# Fitting a minibinder to a plant leucine-rich repeat protein

The starting design is a 92-residue minibinder that lays its third helix across the target, with an N-terminal strand alongside. The target is a protein from the olive family (Oleaceae) containing a plant-type leucine-rich repeat N-terminal domain, and the sequence may cover only part of it.

Target: MKDGIRCIEEEREALLKFKDELIDEYGRLSSWGNEKYKEDCCKWSGVSCDNQTNHIVRLDLRGLLYGEYESTAPLKGKISIWLLEIHHLKRLDLSFNDFNYSRIPQFIGSLGRLQYLDLFDSNFIGEIPHHLGNLSELKFLSLGSSNDGSLTSTNLDWLSRLHSLSGLIMDSVNLTLATDWFKQ

Starting design: MKYLFIHADYEDVEVTGKPLTKEELKEAYKRFLELVKEAEKAKDFEELFDVYEEFMELIKYAKKHGVDKKLVRKLRRRFKRKFSDRFRELFD

The two are predicted to dock like this:
Amino acid sequence: MKDGIRCIEEEREALLKFKDELIDEYGRLSSWGNEKYKEDCCKWSGVSCDNQTNHIVRLDLRGLLYGEYESTAPLKGKISIWLLEIHHLKRLDLSFNDFNYSRIPQFIGSLGRLQYLDLFDSNFIGEIPHHLGNLSELKFLSLGSSNDGSLTSTNLDWLSRLHSLSGLIMDSVNLTLATDWFKQ
Amino acid sequence: MKYLFIHADYEDVEVTGKPLTKEELKEAYKRFLELVKEAEKAKDFEELFDVYEEFMELIKYAKKHGVDKKLVRKLRRRFKRKFSDRFRELFD
């Protein structure tokens, strides 16, 4: 009965729960909500759905950058496990946000359909989880930070499992402990 | 064809050079702006990665000569955003 509404309700609810764990100081997700005119999550800012299946396939939540002086409107808070309910997600862009010196969540490696992952310059620290190696369809991976050495990988075995990878950015990632990385 | 770009540029770059003159700073900044435009116009991944490599050499040069760390970070963010935008365009 809901003609013209493409959004799958379970995915819509998952996105709202995901939004609840974020701190959105600048209203970037103001189009996401429960109000009557916001029923179609395929029309939400940063959300794209497949035209044939209506599953959410893209989340583009890249931080806004204004002017030459890098005034930004970052999302903050926590990347929650509710993201896993978006089973058909192919592209995830969380770059240029501020996740407060947290670790990259290892559960991102369970987004099995992911082809594009951009986490650049979002204030992540620590060891890159080897679980990213489970993303067998991944074609593009961007990691790195403006804080030199904040992300580390002690070995790159997980990278060798990414057989579909055609683009990789690991700017300023500390690889000094990955002694045989160039042999991969 | 698989295009793989890996740049693990973790650097604790020691300041070993003399502070840049005003003219040298102006020239370096001019080159920075040119590299941003070259990244925006890169026609394929080979050209885009060549621009990226030169940009990283420019950043190393700036760090070696004691250019303010906040300025260097701002320039890296600006370039990386334009680079990643072009990368996405070519990737699609």
């Amino acid at each position: 009965m809901k003609d013209g509404i493409r959004c799958i309700e379970e995915e819509r609810e998952a996105l709202l729960k995901f939004k609840d764990e974020l701190i959105d100081e600048y209203g970037r997700l103001s189009s996401w909500g429960n109000e009557k005119y916001k029923e179609d999550c395929c029309k939400w800012s940063g959300v794209s759905c497949d035209n044939q299946t209506n599953h959410i396939v893209r989340l583009d939540l890249r931080g806004l950058l204004y002017g030459e002086y890098e005034s930004t409107a970052p999302l903050k808070g926590k990347i929650s496990i509710w993201l896993l309910e978006i089973h058909h997600l192919k592209r995830l862009d969380l770059s240029f946000n501020d996740f407060n010196y947290s670790r990259i969540p290892q559960f991102i490696g369970s987004l099995g359909r992911l082809q594009y992952l951009d986490l650049f310059d979002s204030n992540f620290i620590g060891e890159i989880p080897h679980h990213l190696g489970n993303l067998s369809e991944l074609k593009f991976l961007s990691l790195g930070s403006s804080n030199d050495g904040s992300l580390t990988s002690t070995n790159l075995d997980w990278l060798s499992r990414l057989h579909s990878l055609s683009g990789l950015i690991m700017d300023s990632v500390n690889l000094t402990l990955a002694t045989d990385w160039f042999k991969q | 064809m698989k295009y793989l770009f890996i740049h693990a540029d973790y650097e604790d770059v020691e300041v070993t050079g003399k502070p840049l003159t005003k003219e040298e700073l102006k020239e370096a900044y001019k080159r920075f702006l040119e590299l941003v435009k070259e990244a925006e116009k890169a026609k394929d991944f080979e050209e885009l990665f060549d621009v990226y490599e030169e940009f990283m050499e420019l950043i190393k040069y700036a760090k070696k000569h004691g250019v303010d760390k906040k300025l260097v970070r701002k320039l890296r963010r600006r370039f990386k955003r334009k680079f990643s935008d072009r990368f996405r365009e070519l990737f699609d």

All structures and binding effects described here are computed predictions, not experimental findings.

On the binder's third helix, Arg77, Lys80, Asp85 and Arg88 form salt bridges with the target. On its strand, Leu4 and Ile6 rest against target Leu168 and Trp181. Each step alters the current lead, initially this design, and is judged against it. Substitutions carry forward only when they produce a new lead.

## The third helix and the loop after the strand

Binder Lys74, on the third helix, only grazes target Tyr69. Does K74Y reduce predicted binding?

No, it increases it greatly, and this variant becomes the current lead. Tyr74 packs against target Leu65 and Tyr69, and its broad ring probably covers that nonpolar patch better than a flexible, charged lysine. The binder also shifts, gaining backbone hydrogen bonds to target Ser166 and Leu168.

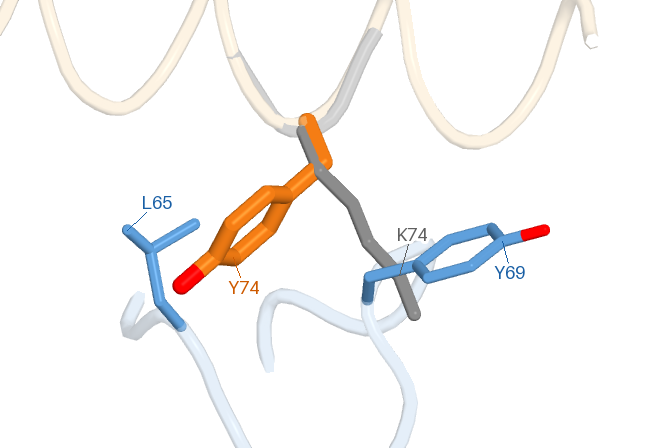
K74Y beside target Leu65 and Tyr69, with the old side chain gray, the new one orange and target residues blue. Dashes in these pictures mark polar contacts in a single prediction; the text counts only contacts that most of the models share.

In the binder's loops, Tyr10 lies against target Ser172, Val173 and Asn174, and Asp68 hydrogen-bonds to target Tyr69. Do Y10L and D68N make the modelled association less stable?

No, stability is about the same. Leu10 barely reaches the target and Asn68 has no lasting contact, suggesting that neither original interaction is essential.

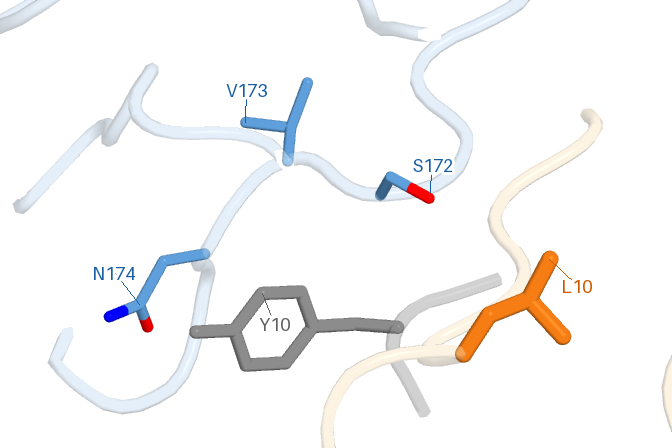
Y10L near target Ser172, Val173 and Asn174.

Binder His7, just past the strand, makes backbone hydrogen bonds with target Leu168 and Met170 and also bonds to Asp171. Binder Lys70 rests on target Tyr69 and Glu70. Which way does predicted binding move with H7I and K70M?

Downward. In a shifted pose, Ile7 packs on target Leu168 without the hydrogen bonds, and Met70 loses steady contact. Either change could be responsible.

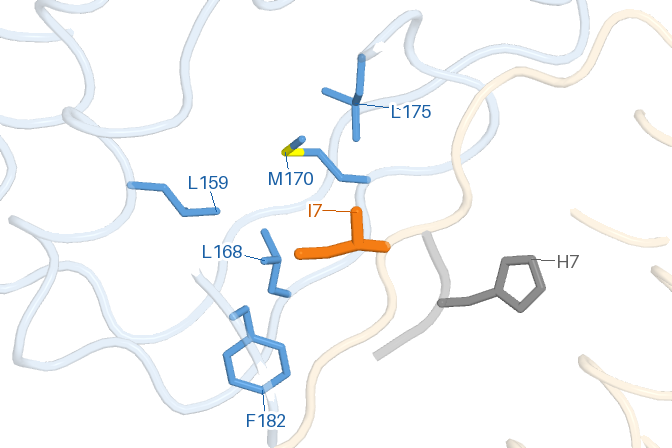
H7I among target Leu168, Met170, Leu175 and Phe182.

On the third helix, binder Asp85 forms a salt bridge with target Arg62. Could D85E cost the binder some of its predicted grip?

Yes, the grip loosens. The pose shifts and Glu85 hardly touches target Arg62. The charge is unchanged, so the extra methylene probably puts the carboxylate in a poorer position.

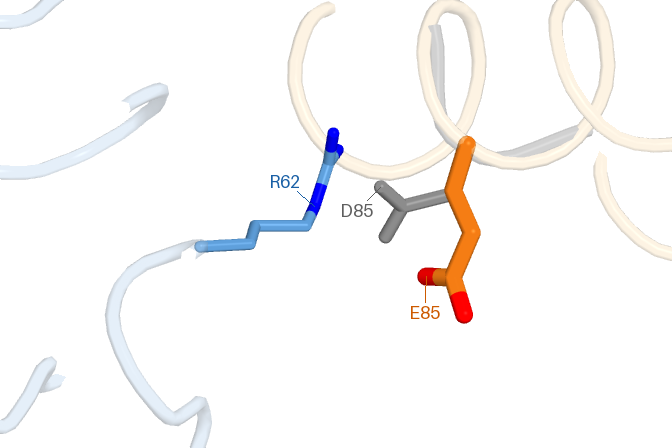
D85E beside target Arg62.

Binder Ala8 packs on target Met170, while binder Arg76 hydrogen-bonds to the backbone of target Ser146 and pairs with Asp171. What is the expected binding outcome of A8N with R76L?

Binding is impaired. Both new residues only brush the target. Leucine cannot replace arginine's polar bonds, a plausible cause, though A8N may contribute.

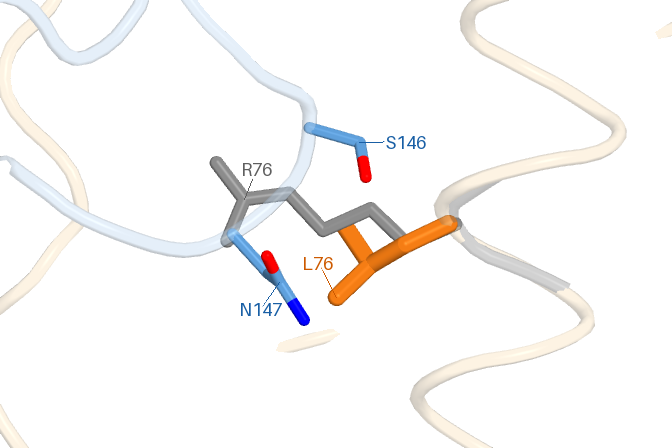
R76L near target Ser146 and Asn147.

Binder Tyr74 covers target Leu65 and Tyr69. Does Y74H reduce predicted binding?

Yes, it does. His74 leaves both partners and just grazes target Glu70. Taken with the lysine result, this suggests that the patch prefers a larger, more hydrophobic ring.

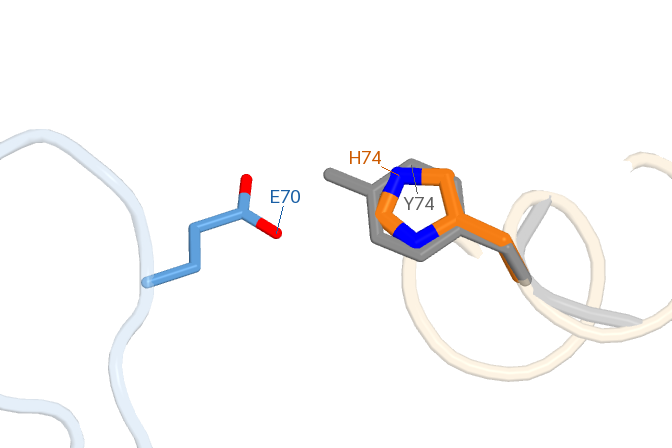
Y74H near target Glu70.

## The middle of the third helix

Binder Arg73 pairs with target Asp121 and touches Ser146 and Asn147. Binder Lys80 lies over target Phe96, Phe120 and Ile169, bonding to Asp118 and Ser142. Do R73S and K80R make the modelled association less stable?

Yes, much less stable. Ser73 hydrogen-bonds to target Ser146 and Asn147 but gives up the salt bridge. Arg80 pairs with target Asp171 instead of Asp118 and leaves Phe96. Its bulkier tip may fit this site poorly, but the two effects cannot be separated.

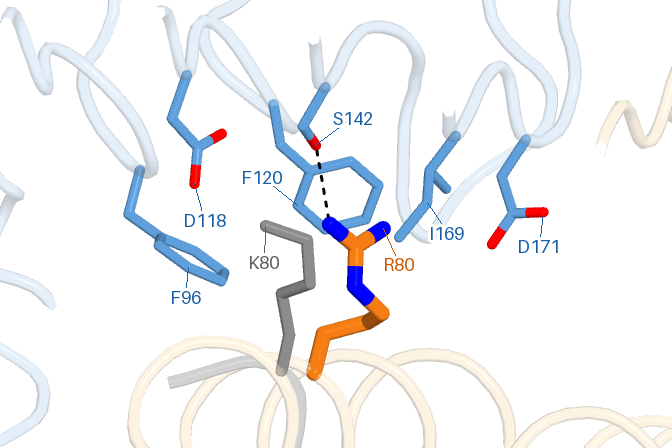
K80R among target Phe96, Asp118, Phe120, Ser142 and Asp171.

Binder Leu71 barely meets target Tyr69, whereas Lys80 has the packing and polar bonds just described. In which direction do L71E and K80G move predicted binding?

Binding deteriorates. The pose shifts, Glu71 has no steady partner, and Gly80 scarcely touches target Phe96 and Phe120. Losing the lysine seems the likelier cause, especially as glycine also tends to weaken helices, though it is not tested alone.

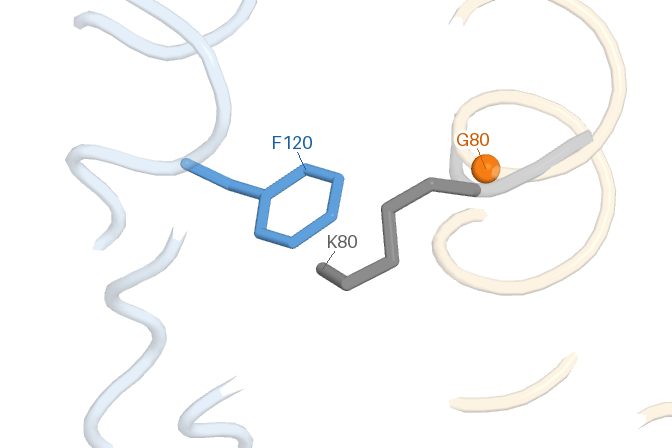
K80G near target Phe120.

Binder Arg77 packs on target Thr72 and Phe96 and forms a salt bridge with Asp121. Could R77G weaken the predicted grip?

Yes, it loosens greatly. Gly77 keeps only a faint contact with target Phe96, and binder Arg73 and Arg81 lose contacts too. Arginine probably supplies both a long stem for packing and a charge to match the aspartate.

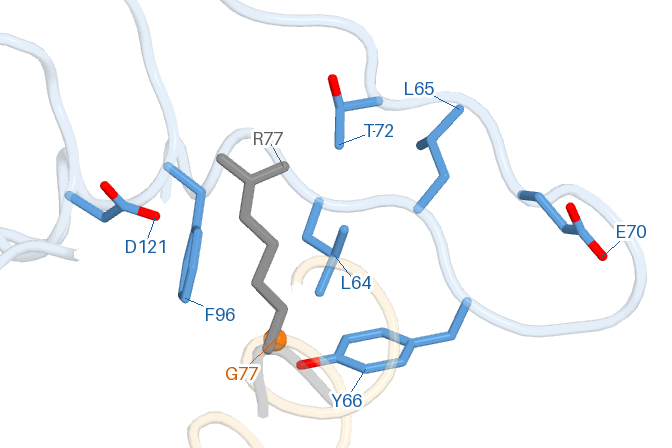
R77G near target Thr72, Phe96 and Asp121.

## The loop after the strand and its neighbors

Binder Asp9 makes backbone-mediated hydrogen bonds with target Asp171 and Ser172. How is D9E expected to affect binding?

It impairs binding. Glu9 holds no steady contact. Glutamate has the same backbone groups, so the effect may be indirect, through the loop's preferred shape.

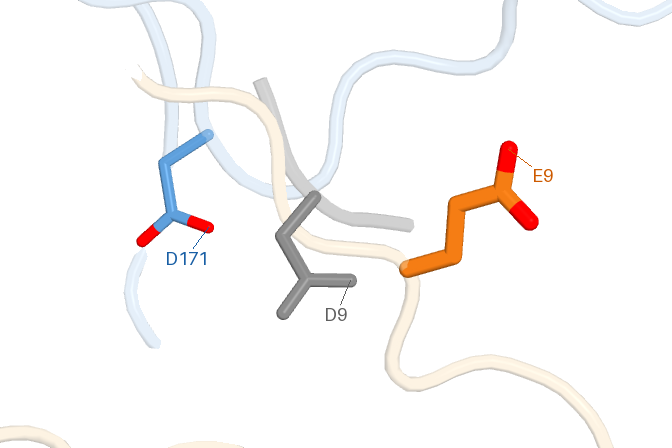
D9E near target Asp171.

Binder His7 hydrogen-bonds to target Leu168, Met170 and Asp171. Does H7F reduce predicted binding?

Yes, sharply. The binder shifts, and Phe7 packs on target Leu175 without those bonds. Isoleucine also lost them, suggesting that nonpolar packing here cannot replace the arrangement histidine supports.

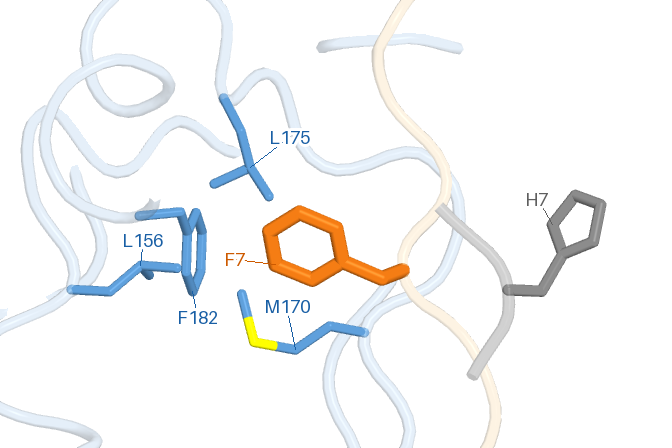
H7F among target Met170, Leu175 and Phe182.

Binder Tyr10 rests on target residues 172–174, and binder Arg77 contacts target Thr72, Phe96 and Asp121. Do Y10H and R77H destabilize the modelled association?

Yes, it becomes less stable. His10 makes only light contact. His77 packs on target Gly63, Leu64, Leu65 and Phe96 and bonds to the Gly63 backbone, but lacks the Asp121 salt bridge. Glycine lost that bridge too, making it a likely factor.

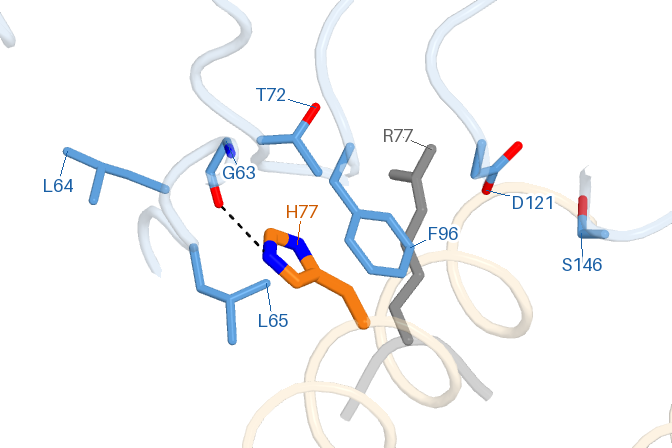
R77H among target Gly63, Leu65, Phe96 and Asp121.

Binder Tyr10 still lies along target Ser172, Val173 and Asn174. Which way, if any, does Y10R move predicted binding?

There is no clear change. Arg10 keeps that packing and adds a hydrogen bond to the backbone of target Gly149. With leucine also tolerated, this position seems to contribute little.

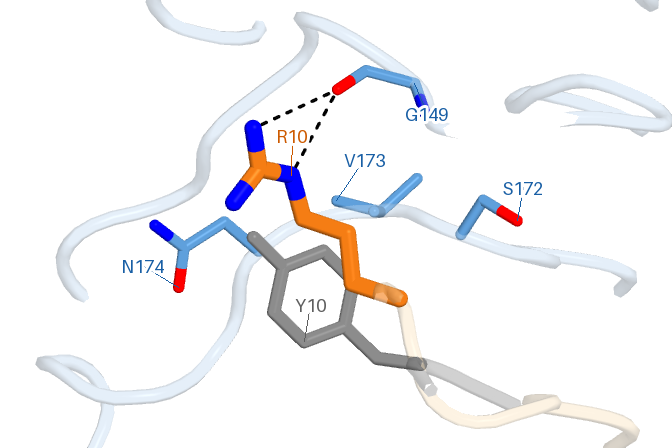
Y10R beside target Gly149, Ser172, Val173 and Asn174.

## The chain termini

Near the binder's N-terminus, Tyr3 skims target Leu165 and Ser166. At the end of its third helix, Phe91 packs on target Gln115 and Lys139. Could Y3F and F91M cost it some predicted grip?

No, the grip tightens, and both substitutions join K74Y in the current lead. Phe3 packs on target Leu165, Ser166 and Leu168, while Met91 adds target Tyr116 to the old contacts. The strand realigns, with binder Leu4 now making backbone bonds to target Ser166 and Leu168. Removing a hydroxyl may suit the leucines, and flexible methionine may settle more easily, but neither substitution can be credited alone.

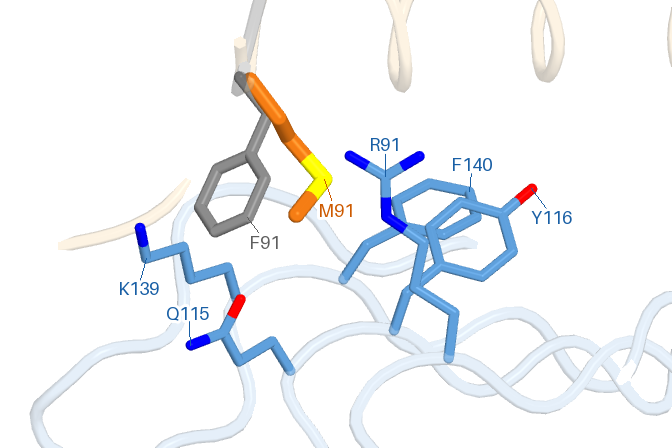
F91M beside target Gln115, Tyr116 and Lys139.

Binder Phe3 now has that packing, and binder Phe5, on the strand, meets target Leu168, Met170 and Phe182. What binding outcome is predicted for F3E with F5Y?

Binding is essentially unchanged. Glu3 barely touches the target, while Tyr5 takes over the backbone bonds to target Ser166 and Leu168. The strand may compensate by pairing in another register.

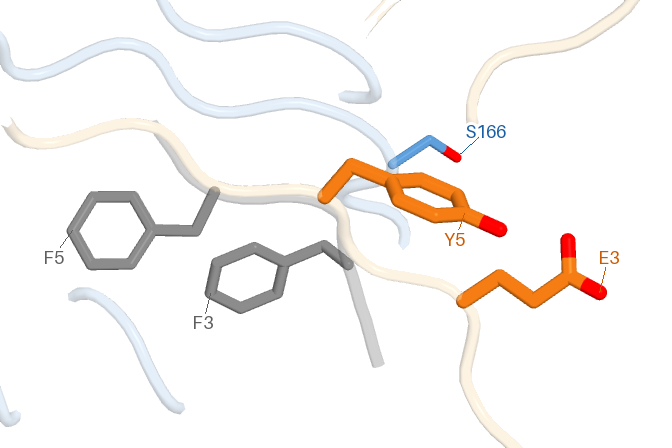
F5Y and F3E near target Ser166.

Binder Met1 packs on target Trp181, while Lys18, in a binder loop, has no steady target contact. Do M1E and K18E reduce predicted binding?

Yes, they reduce it. Neither glutamate engages the target, and binder Phe3 loses its packing. Losing a nonpolar contact with the tryptophan may matter, but so may the added negative charge.

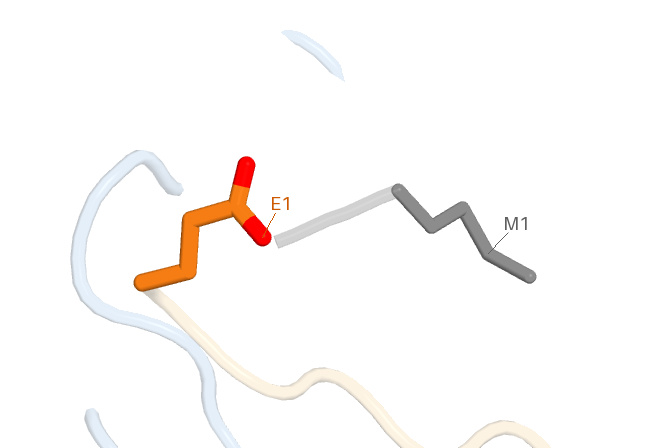
M1E, with no target residue close enough to be drawn.

## Around the target's Asp171

Tyr52, on the binder's second helix, packs on target Ile169 and hydrogen-bonds to Asp171. Binder Lys80 contacts target Phe96, Phe120, Asp118 and Ser142. Do Y52F and K80I make the modelled association less stable?

Yes, far less stable. Phe52 loses steady contact, and Ile80 keeps only target Phe120. Both substitutions remove hydrogen-bonding groups, which probably explains the drop, though their shares are unknown.

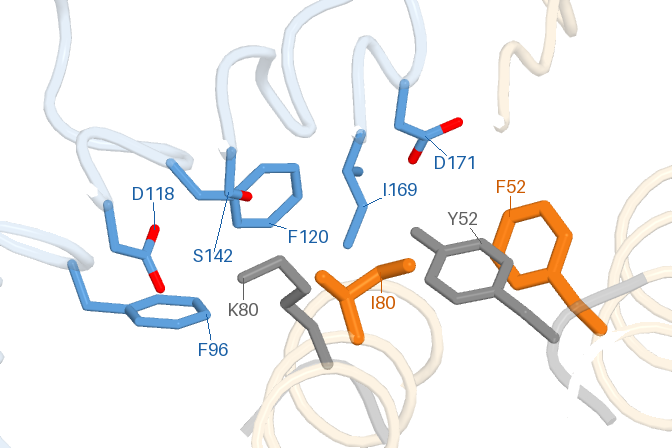
K80I and Y52F near target Asp118, Phe120, Ser142, Ile169 and Asp171.

Binder Ala8 now makes backbone-mediated bonds with target Asp171 and Ser172, and binder Leu71 packs on target Tyr69. Which way, if any, do A8Y and L71I move predicted binding?

Neither way appreciably. Tyr8 instead packs on target Asn174, Leu175 and Thr176 and bonds to the Thr176 backbone, while Ile71 loses steady contact. Gains and losses may cancel.

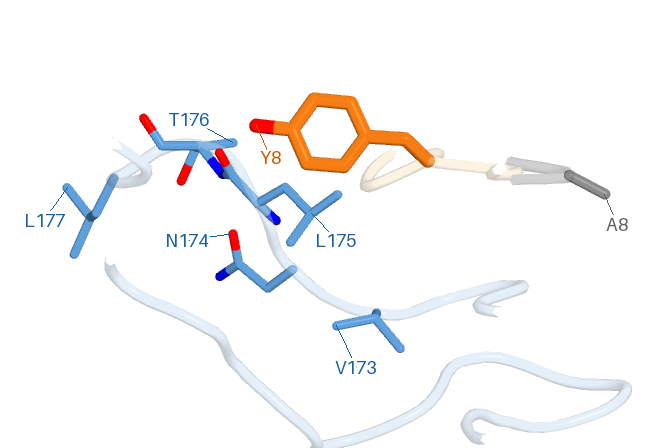
A8Y beside target Asn174, Leu175 and Thr176.

## What this target wants from a binder

The best design carries K74Y, Y3F and F91M. It is predicted to bind far better than the start, and its interface is modelled with confidence.

Final design: MKFLFIHADYEDVEVTGKPLTKEELKEAYKRFLELVKEAEKAKDFEELFDVYEEFMELIKYAKKHGVDKKLVRYLRRRFKRKFSDRFRELMD

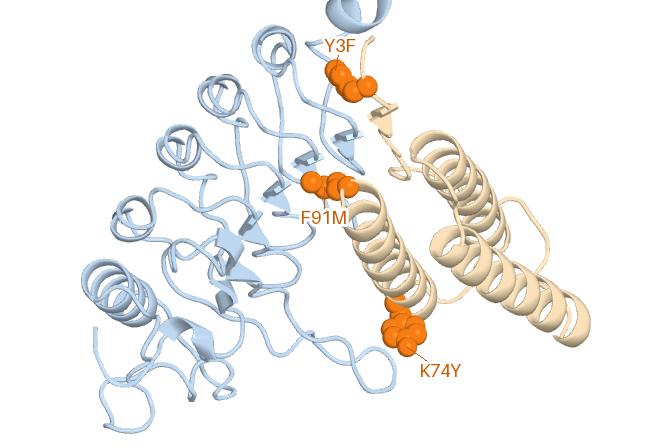
The whole final complex, with the target pale blue, the binder pale orange and side chains that differ from the start as orange spheres.

The predictions favor a third helix that combines packing with precisely placed charges. The clearest evidence, from single substitutions, supports binder Tyr74 against target Leu65 and Tyr69, binder Arg77 between target Phe96 and Asp121, and the short Asp85 opposite target Arg62. Binder Lys80 also appears important: every replacement loses the bridge to target Asp118 and fares worse, although each comes with another substitution. Binder Tyr52, Arg73 and Arg76 are worth keeping on similarly indirect evidence.

Along the strand, the predictions favor backbone pairing with the target's 166–172 stretch, and retaining binder His7 and Asp9, even though their contacts vary between models. Binder Phe3 and Met91 help as a pair, but Phe3 can be replaced alongside F5Y without a clear loss. Binder position 10 accepts varied side chains.

The predictions disfavor glycine in the middle of the contact helix, nonpolar replacements for the binder's hydrogen-bonding residues at 7, 52, 76 and 80, and the assumption that equal charge means equal fit. Even aspartate to glutamate is predicted to weaken binding at both positions tried.